# A minibinder against a LytTR family transcriptional regulator

The target was a LytTR family transcriptional regulator from Bacillota, and the sequence used may represent a single domain of the protein.

Target sequence: MKLEVKINDNNKEPLVTIETSKITDEISKLINYINSVKIDLLIGNYGDQLEVIKEDDIVKIIAQDKKVYVITEKKTLTVKLALYEMEQRLNHFFVRISNSEIINAKKIKNIDMSFRGKICLTLSNNECSYCSRRYVKKIKEILGL

Starting minibinder, 73 residues: QDAIEQLLASARRLMPDAESEIITVRKLPDGNLRVTIRGRDKDGDQLIIRGLLKREGDDDYVIRSIDFEEIKN

Co-folded model of the target and the binder:
């Protein structure tokens, strides 16, 4: 079996191509494994209910009182993941801005840089967040500043 | 100059699929600049970035604030 990997900037999703003369048992197992690669669902608790959290709805994520809260445009949910696990799981627009807070850079309405060494962020839900000096480099990198 | 280039880089980072970009620079009465960058993708969605650039010296500007607005088609 030959394996070829092509990196193409125009591809938004992985493409798997299997060229074979027959669908053998081995190839069928491979197809089943590829088909079982799941959409990674983020699930949170809202009261007693479980809800799917869409990444595009997330405004910010905070760690408080040993719980991790996901604040969306509409509501606040809890998740069983640690803040660093959320950071690893979410796309690159989710930026750690303190020891306890991750924000979605796509939800920034305003950045105020008037304060020396600090960045004040106003998010789409009108909440304000402060990026401490330690984290300023990363958020500037993500925003191209 | 560096501040306007930073705003443009930010626009391209946030909307890499933009088909067009319009840059407007307005000099304010106090000598500061208001820079507006409007990006538009193929679906007609827009990203508008509005920077306030404070004058720090001759031809030397720093970004004081940035407003971001997304318009869905």
């Amino acid at each position: 079996m030959k394996l070829e990997v092509k990196i193409n900037d125009n591809n938004k999703e992985p493409l798997v191509t299997i060229e074979t003369s027959k669908i053998t048992d081995e190839i069928s197992k491979l197809i089943n494994y590829i088909n079982s690669v799941k959409i990674d669902l983020l699930i949170g608790n809202y009261g007693d209910q479980l809800e799917v959290i869409k990444e595009d709805d997330i405004v910010k994520i905070i760690a408080q009182d040993k719980k991790v809260y996901v604040i969306t445009e509409k509501k606040t949910l809890t998740v069983k993941l640690a803040l660093y696990e959320m950071e690893q799981r979410l796309n690159h627009f989710f930026v750690r801005i303190s020891n306890s807070e991750i924000i979605n850079a796509k939800k920034i309405k305003n950045i105020d840089m008037s304060f020396r060494g600090k960045i004040c962020l106003t998010l789409s839900n009108n909440e304000c967040s402060y990026c401490s000096r330690r984290y300023v480099k990363k958020i500037k990198e993500i925003l191209g500043l | 100059q560096d501040a306007i280039e930073q705003l443009l880089a930010s626009a391209r980072r946030l909307m890499p699929d933009a088909e067009s970009e319009i840059i407007t620079v307005r000099k304010l009465p106090d000598g500061n600049l208001r820079v507006t960058i409007r990006g538009r993708d193929k679906d007609g969605d827009q990203l508008i970035i509005r920077g306030l650039l404070k004058r720090e010296g001759d031809d030397d500007y720093v970004i004081r604030s940035i407003d971001f607005e997304e318009i869905k088609n």

The site comprised a target strand from Lys109 to Asp112, a helical stretch from Glu141 to Leu143, and nearby loop residues including Phe93, Lys106, Met113 and Leu145. The binder paired its fourth strand with the target strand and laid its first helix against the target's C-terminal end. All structures and binding effects described here were predicted by computation, and none was measured.

Each mutant was made from the best design so far and compared with it. Replacements always refer to the binder.

## The paired strand and its neighbouring helix

With I66L, the binder was predicted to hold the target less tightly. Like Ile66, the leucine formed backbone hydrogen bonds with target Asn110 and Ile111 and packed against Ile111 and Leu145, so the contacts did not explain the loss. Isoleucine's β-branched side chain may have suited the strand better.

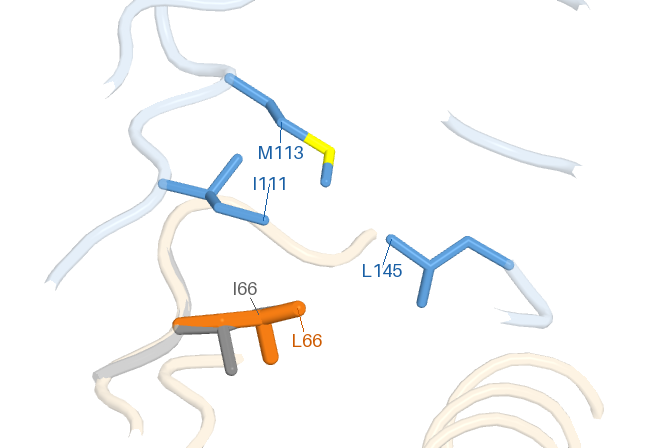
The I66L replacement beside target Ile111, Met113 and Leu145, with the old side chain in gray, the new one in orange and target residues in blue. Only one of the repeated predictions is pictured each time, with dashes for its possible hydrogen bonds; the text counts only contacts that most of the models share.

There was reason to expect that F68Y made binding neither stronger nor weaker. The tyrosine kept the backbone bond to target Lys109 and the packing against Ile108 and Ile111, though it no longer packed on Lys109. Binder Arg64 gained a hydrogen bond to target Ser114. The added hydroxyl seemed merely tolerated, and Phe68 was retained.

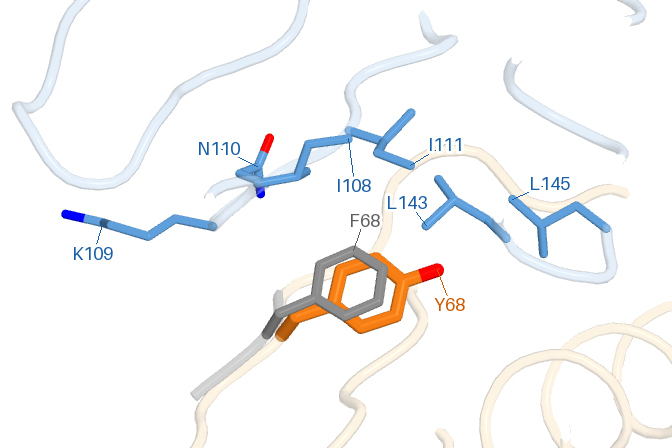
F68Y with target Ile108, Lys109, Asn110 and Ile111.

Introduced together, Q6R, R13N, L14S and R64F produced a large loss in predicted binding. The mutant could not be placed reliably on the target. Previously, binder Gln6 had packed on target Leu145, Arg13 had bonded to the Glu141 backbone, Leu14 had rested on Phe93 and Leu143, and Arg64 had paired with Met113. Shortening the helix side chains plausibly weakened that face, but no single replacement could be blamed.

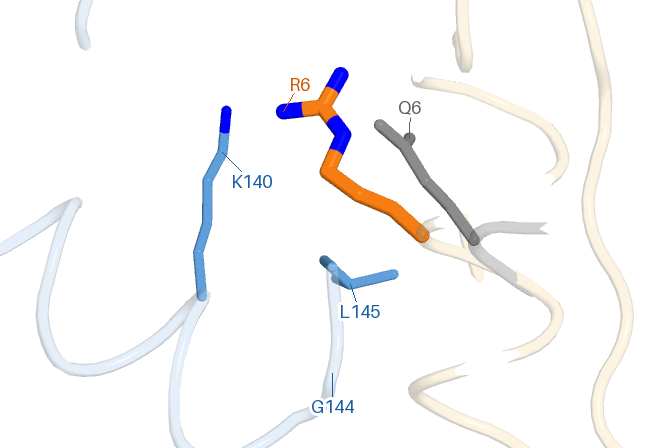
Q6R near target Lys140, Gly144 and Leu145, with the mutant laid onto the earlier design's pose.

The mutant carrying R13Q, R64K, I66L and F68I was predicted to bind far less strongly than the best design so far. Again no dependable arrangement emerged. Besides repeating the unfavourable I66L, it removed the Arg13 guanidinium and the Phe68 ring, disturbing helix and strand at once.

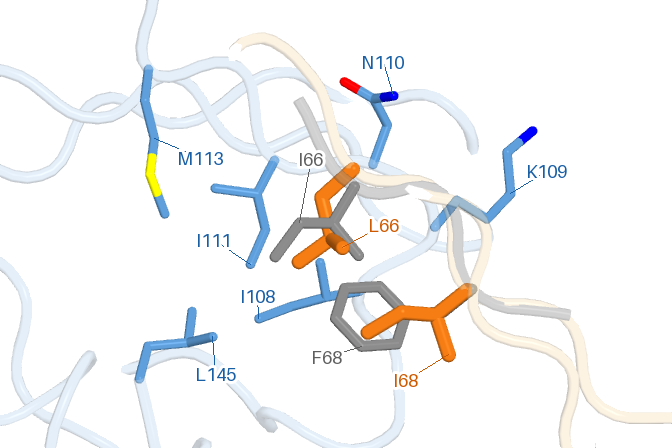
I66L and F68I along target Ile108 to Ile111, Met113 and Leu145, with the mutant laid onto the earlier design's pose.

## The end of the strand and the helix face

With E70Y, the binder appeared in the prediction to bind far more tightly. Glu70 had made no lasting contact, whereas the tyrosine grazed target Lys106, and binder Ile66 gained packing against Met113. An aromatic ring can lie along the aliphatic part of a lysine, but such light contact did not account for so large a gain. E70Y was carried forward.

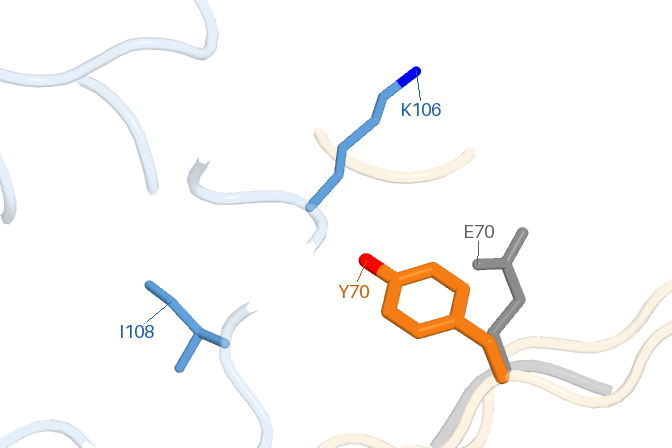
E70Y beside target Lys106 and Ile108.

The combination of S10F, L14N, D67E and F68Y was expected to make binding much weaker. Its position on the target was uncertain. Phenylalanine put bulk where Ser10 had bonded to the target's Leu143 backbone, and asparagine put a polar group where Leu14 had met Phe93, Lys106 and Leu143. Either could have contributed, as could lengthening Asp67, the partner of target Asn110.

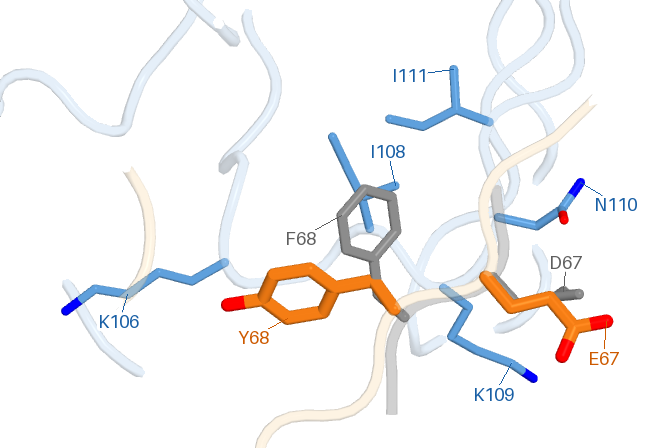
F68Y and D67E with target Lys106 and Ile108 to Ile111.

Introduced into the best design so far, S10T produced no net change in predicted binding. Threonine preserved the serine's hydrogen bond to the target's Leu143 backbone and added main-chain bonding and packing with that residue. Binder Arg13 also packed on Leu143, while Ile66 lost Met113. Ser10 remained for the time being.

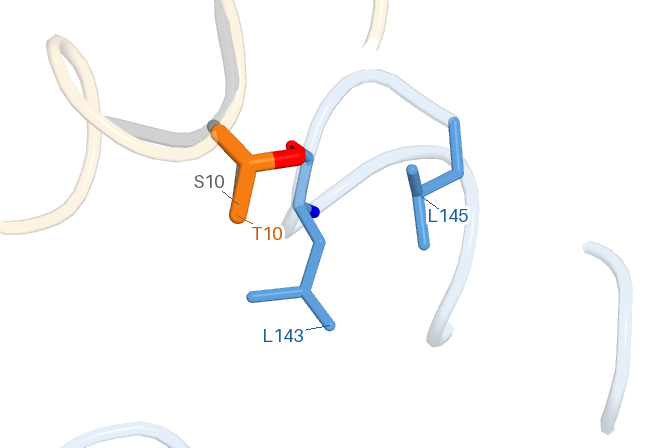
S10T beside target Leu143 and Leu145.

The R13L and F68Y double mutant was computed to bind less strongly. Arg13 had bonded to the target's Glu141 backbone and packed on Gly144, but leucine only brushed Phe93 and Ile142 to Gly144. Tyr68 kept the phenylalanine's contacts and had been neutral alone, making the missing arginine the likelier cause.

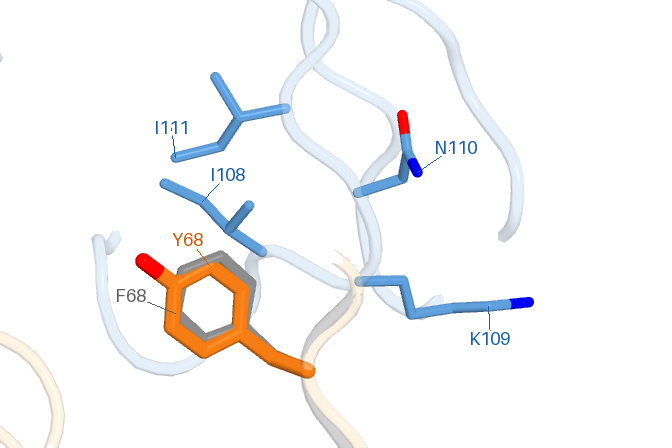
F68Y with target Ile108 to Ile111.

With F68V and Y70R, the modelled binder held the target less tightly. Valine kept its contacts with target Lys109 but no longer reached Ile108 or Ile111, and binder Leu14 lost Phe93. Arg70 packed on Lys106 and bonded to its backbone. These and other added contacts apparently did not make up for removing both aromatic rings, whose separate effects were unresolved.

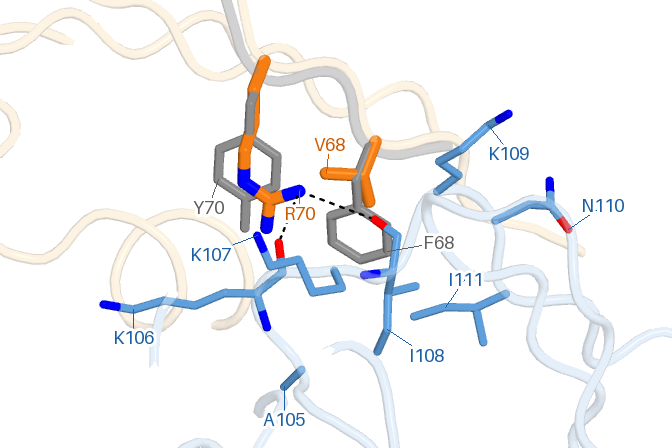
F68V and Y70R along target Ala105 to Ile111.

There was reason to expect that R13S made binding weaker. Serine bonded to the backbone of target Ile142 but gave up the arginine's bond to Glu141 and its packing on Gly144. Taken with the leucine mutant, this suggested that the position needed both length and a hydrogen-bond donor. Arginine is well suited to reaching exposed carbonyls at the end of a helix.

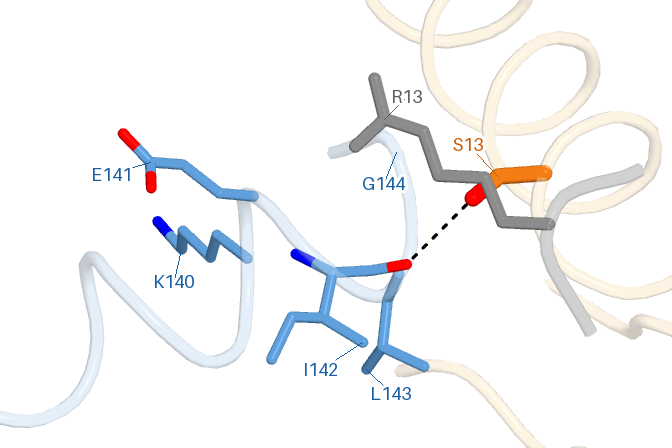
R13S with target Lys140 to Gly144.

Introduced as a set, Q6R, A9N, S10T and G39A produced a gain in predicted binding. Arg6 packed on target Leu145 as glutamine had, Asn9 settled against Gly144 where alanine had only brushed it, and Thr10 made its closer contacts with Leu143. Ala39 had no steady target partner. Binder Arg13 gained Leu143, and Ile66 exchanged Met113 for Ile111. The helix may have fitted more snugly, but S10T alone had been neutral and the other replacements were not isolated. All four were carried forward.

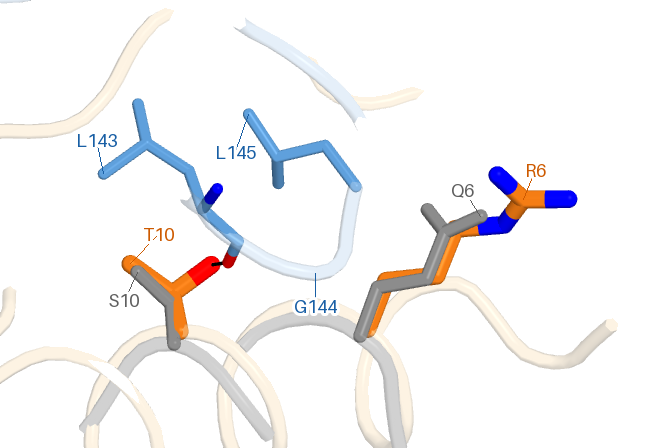
S10T and Q6R beside target Leu143, Gly144 and Leu145.

## Both faces of the interface and the surrounding scaffold

The mutant combining I63Y, S65N, D67F and F68L was predicted to bind far less strongly. Tyr63 added target Leu145 to its packing on Met113, Asn65 made only glancing contacts, and Leu68 still met Ile108 and Ile111 but no longer packed on Lys109. Phe67 packed on Asn110 instead of hydrogen bonding to it, and binder Ile66 lost its backbone bond to the same residue. Poorer strand pairing may have outweighed the added packing.

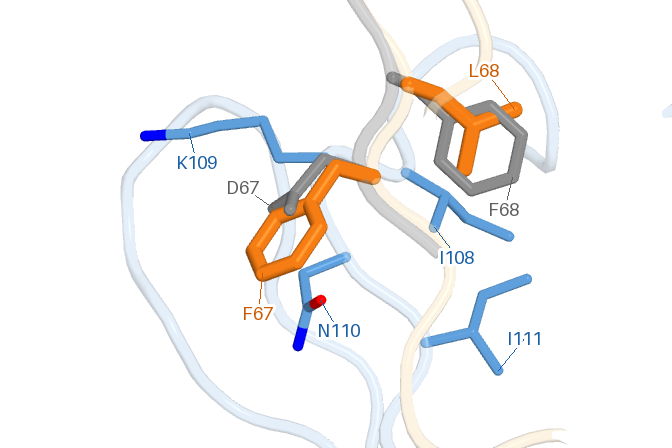
F68L and D67F along target Ile108 to Ile111.

With T10V, R13H, F68D and Y70Q, predicted binding was far weaker. No trustworthy pose was obtained. The set removed the Thr10 hydroxyl, shortened Arg13, put a charge where Phe68 had met target Ile108 and Ile111, and took away the Tyr70 ring, which by then packed on Lys106. Their individual shares could not be separated.

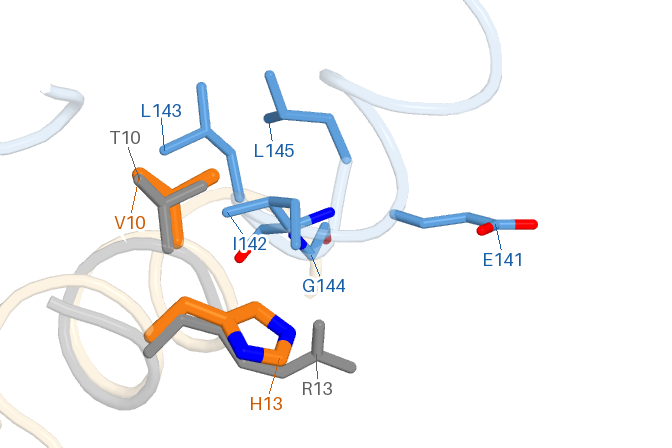
R13H and T10V near target Glu141 to Leu145, with the mutant laid onto the earlier design's pose.

N32S was expected to make binding neither stronger nor weaker. Neither side chain, on the binder's second strand, made steady contact with the target, and Asn32 was kept.

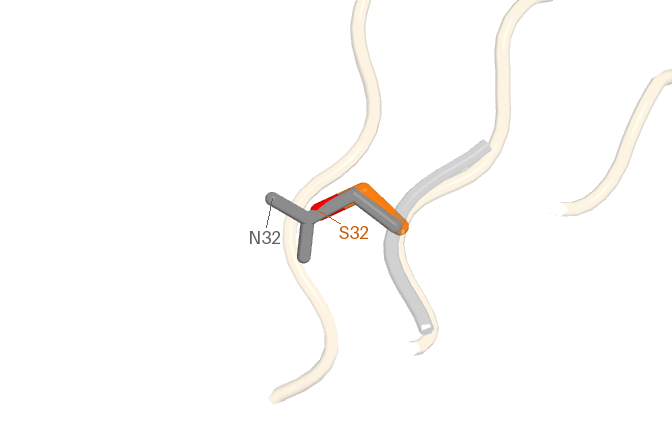
N32S, with no target residue close enough to be drawn.

Introduced into the best design so far, R64E produced no net change in computed binding. Glutamate kept the backbone pairing with target Met113 and the packing on Ser114, and its hydrogen bond to Ser114 now ran between backbones. Tolerance of a charge reversal suggested that the main chain mattered most here. Arg64 was retained.

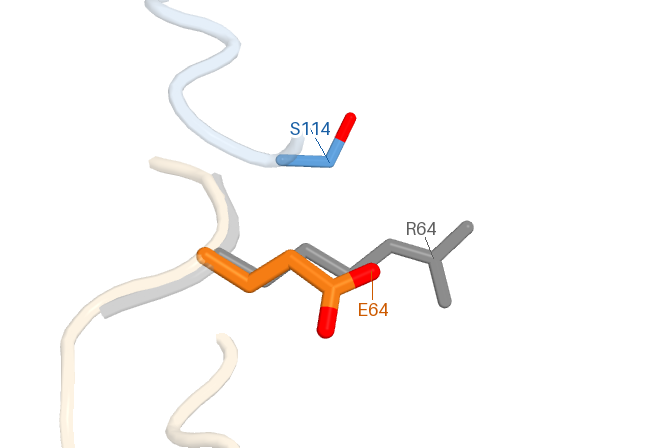
R64E beside target Ser114.

The mutant with T10V, N32S, K54A and D67N was predicted to bind about as strongly as the best design so far. Valine gave up the hydrogen bonds to target Leu143 but packed on Leu143 and Leu145, perhaps in compensation. Asn67 bonded to the Lys109 backbone in place of Asn110, and positions 32 and 54 had no lasting target contact. The set was not adopted.

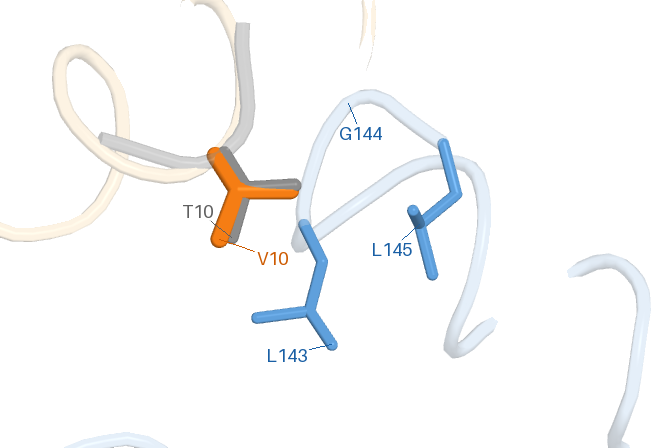
T10V beside target Leu143, Gly144 and Leu145.

With the reversion T10S, the modelled binder held the target about as tightly. Serine still bonded to the target's Leu143 backbone but lost the threonine's other contacts there, and binder Ile66 no longer packed on Ile111. This agreed with the earlier indifference between the two residues, and Thr10 stayed.

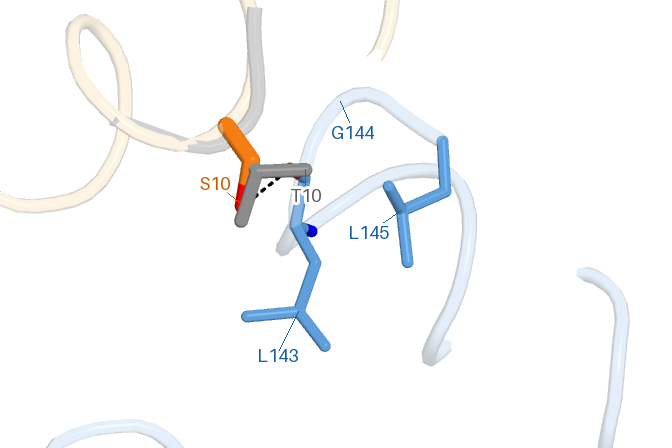
T10S beside target Leu143, Gly144 and Leu145.

There was reason to expect that L14Q and D67Q together made binding weaker. Gln14 traded the leucine's packing on target Phe93, Ala105 and Leu143 for a hydrogen bond to the Ala105 backbone, probably a poor exchange on a hydrophobic patch. Gln67 lost the bond to Asn110 and only skimmed the target strand, so either replacement may have contributed.

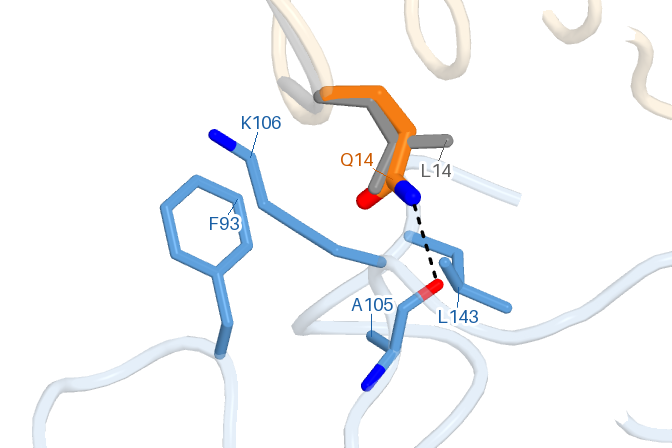
L14Q with target Phe93, Ala105, Lys106 and Leu143.

Introduced together, D2T and S65T produced a gain in predicted binding. Position 2, in a binder loop, made no steady contact before or after. Thr65 packed on target Asp112, which serine had only brushed, and its β-branching may have steadied the strand. Neither replacement was tested alone, and both were kept.

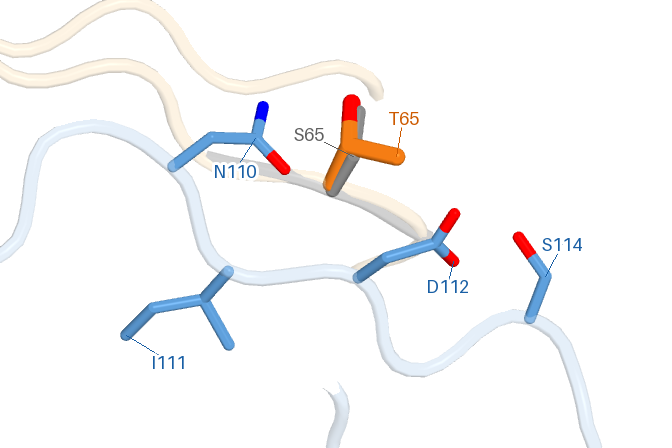
S65T with target Asn110, Ile111, Asp112 and Ser114.

## The assembled interface

The best design overall carried D2T, Q6R, A9N, S10T, G39A, S65T and E70Y. It was predicted to bind far more strongly than the starting design, with a confidently modelled interface.

Final sequence: QTAIERLLNTARRLMPDAESEIITVRKLPDGNLRVTIRARDKDGDQLIIRGLLKREGDDDYVIRTIDFEYIKN

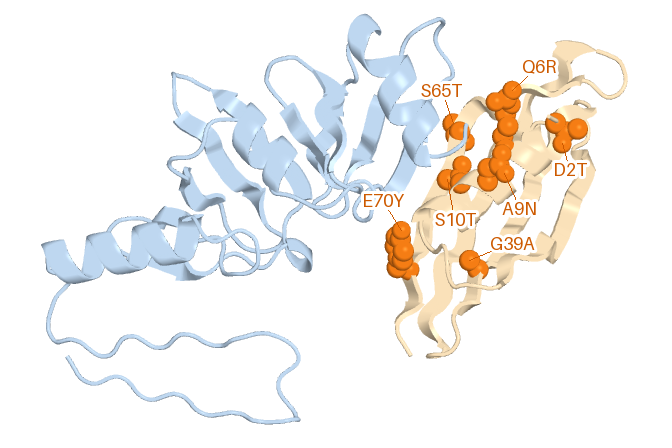
The whole final complex, with the target in pale blue, the binder in pale orange and side chains that differ from the start as orange spheres.

The predictions favoured a binder strand paired through positions 64, 66 and 68 with the backbone of target Met113, Ile111 and Lys109. They preferred isoleucine to leucine at 66 and supported an aromatic ring at 68, against target Ile108 and Ile111. Tyrosine at 70, near Lys106, gave the clearest single gain despite its marginal contact. Position 64 accepted either charge, while Thr65 and a short polar residue at 67 were compatible with good predicted binding.

On the helix, the predictions favoured arginine at 13, reaching the target's Glu141 backbone, and were consistent with a need for leucine at 14, covering Phe93 and Leu143. Position 10 accepted small side chains, and Arg6 and Asn9 belonged to a favourable set. The changes to avoid were shortening Arg13 and, on the evidence of combined replacements only, making position 14 polar, placing bulk at 10 or 67, or removing the ring at 68.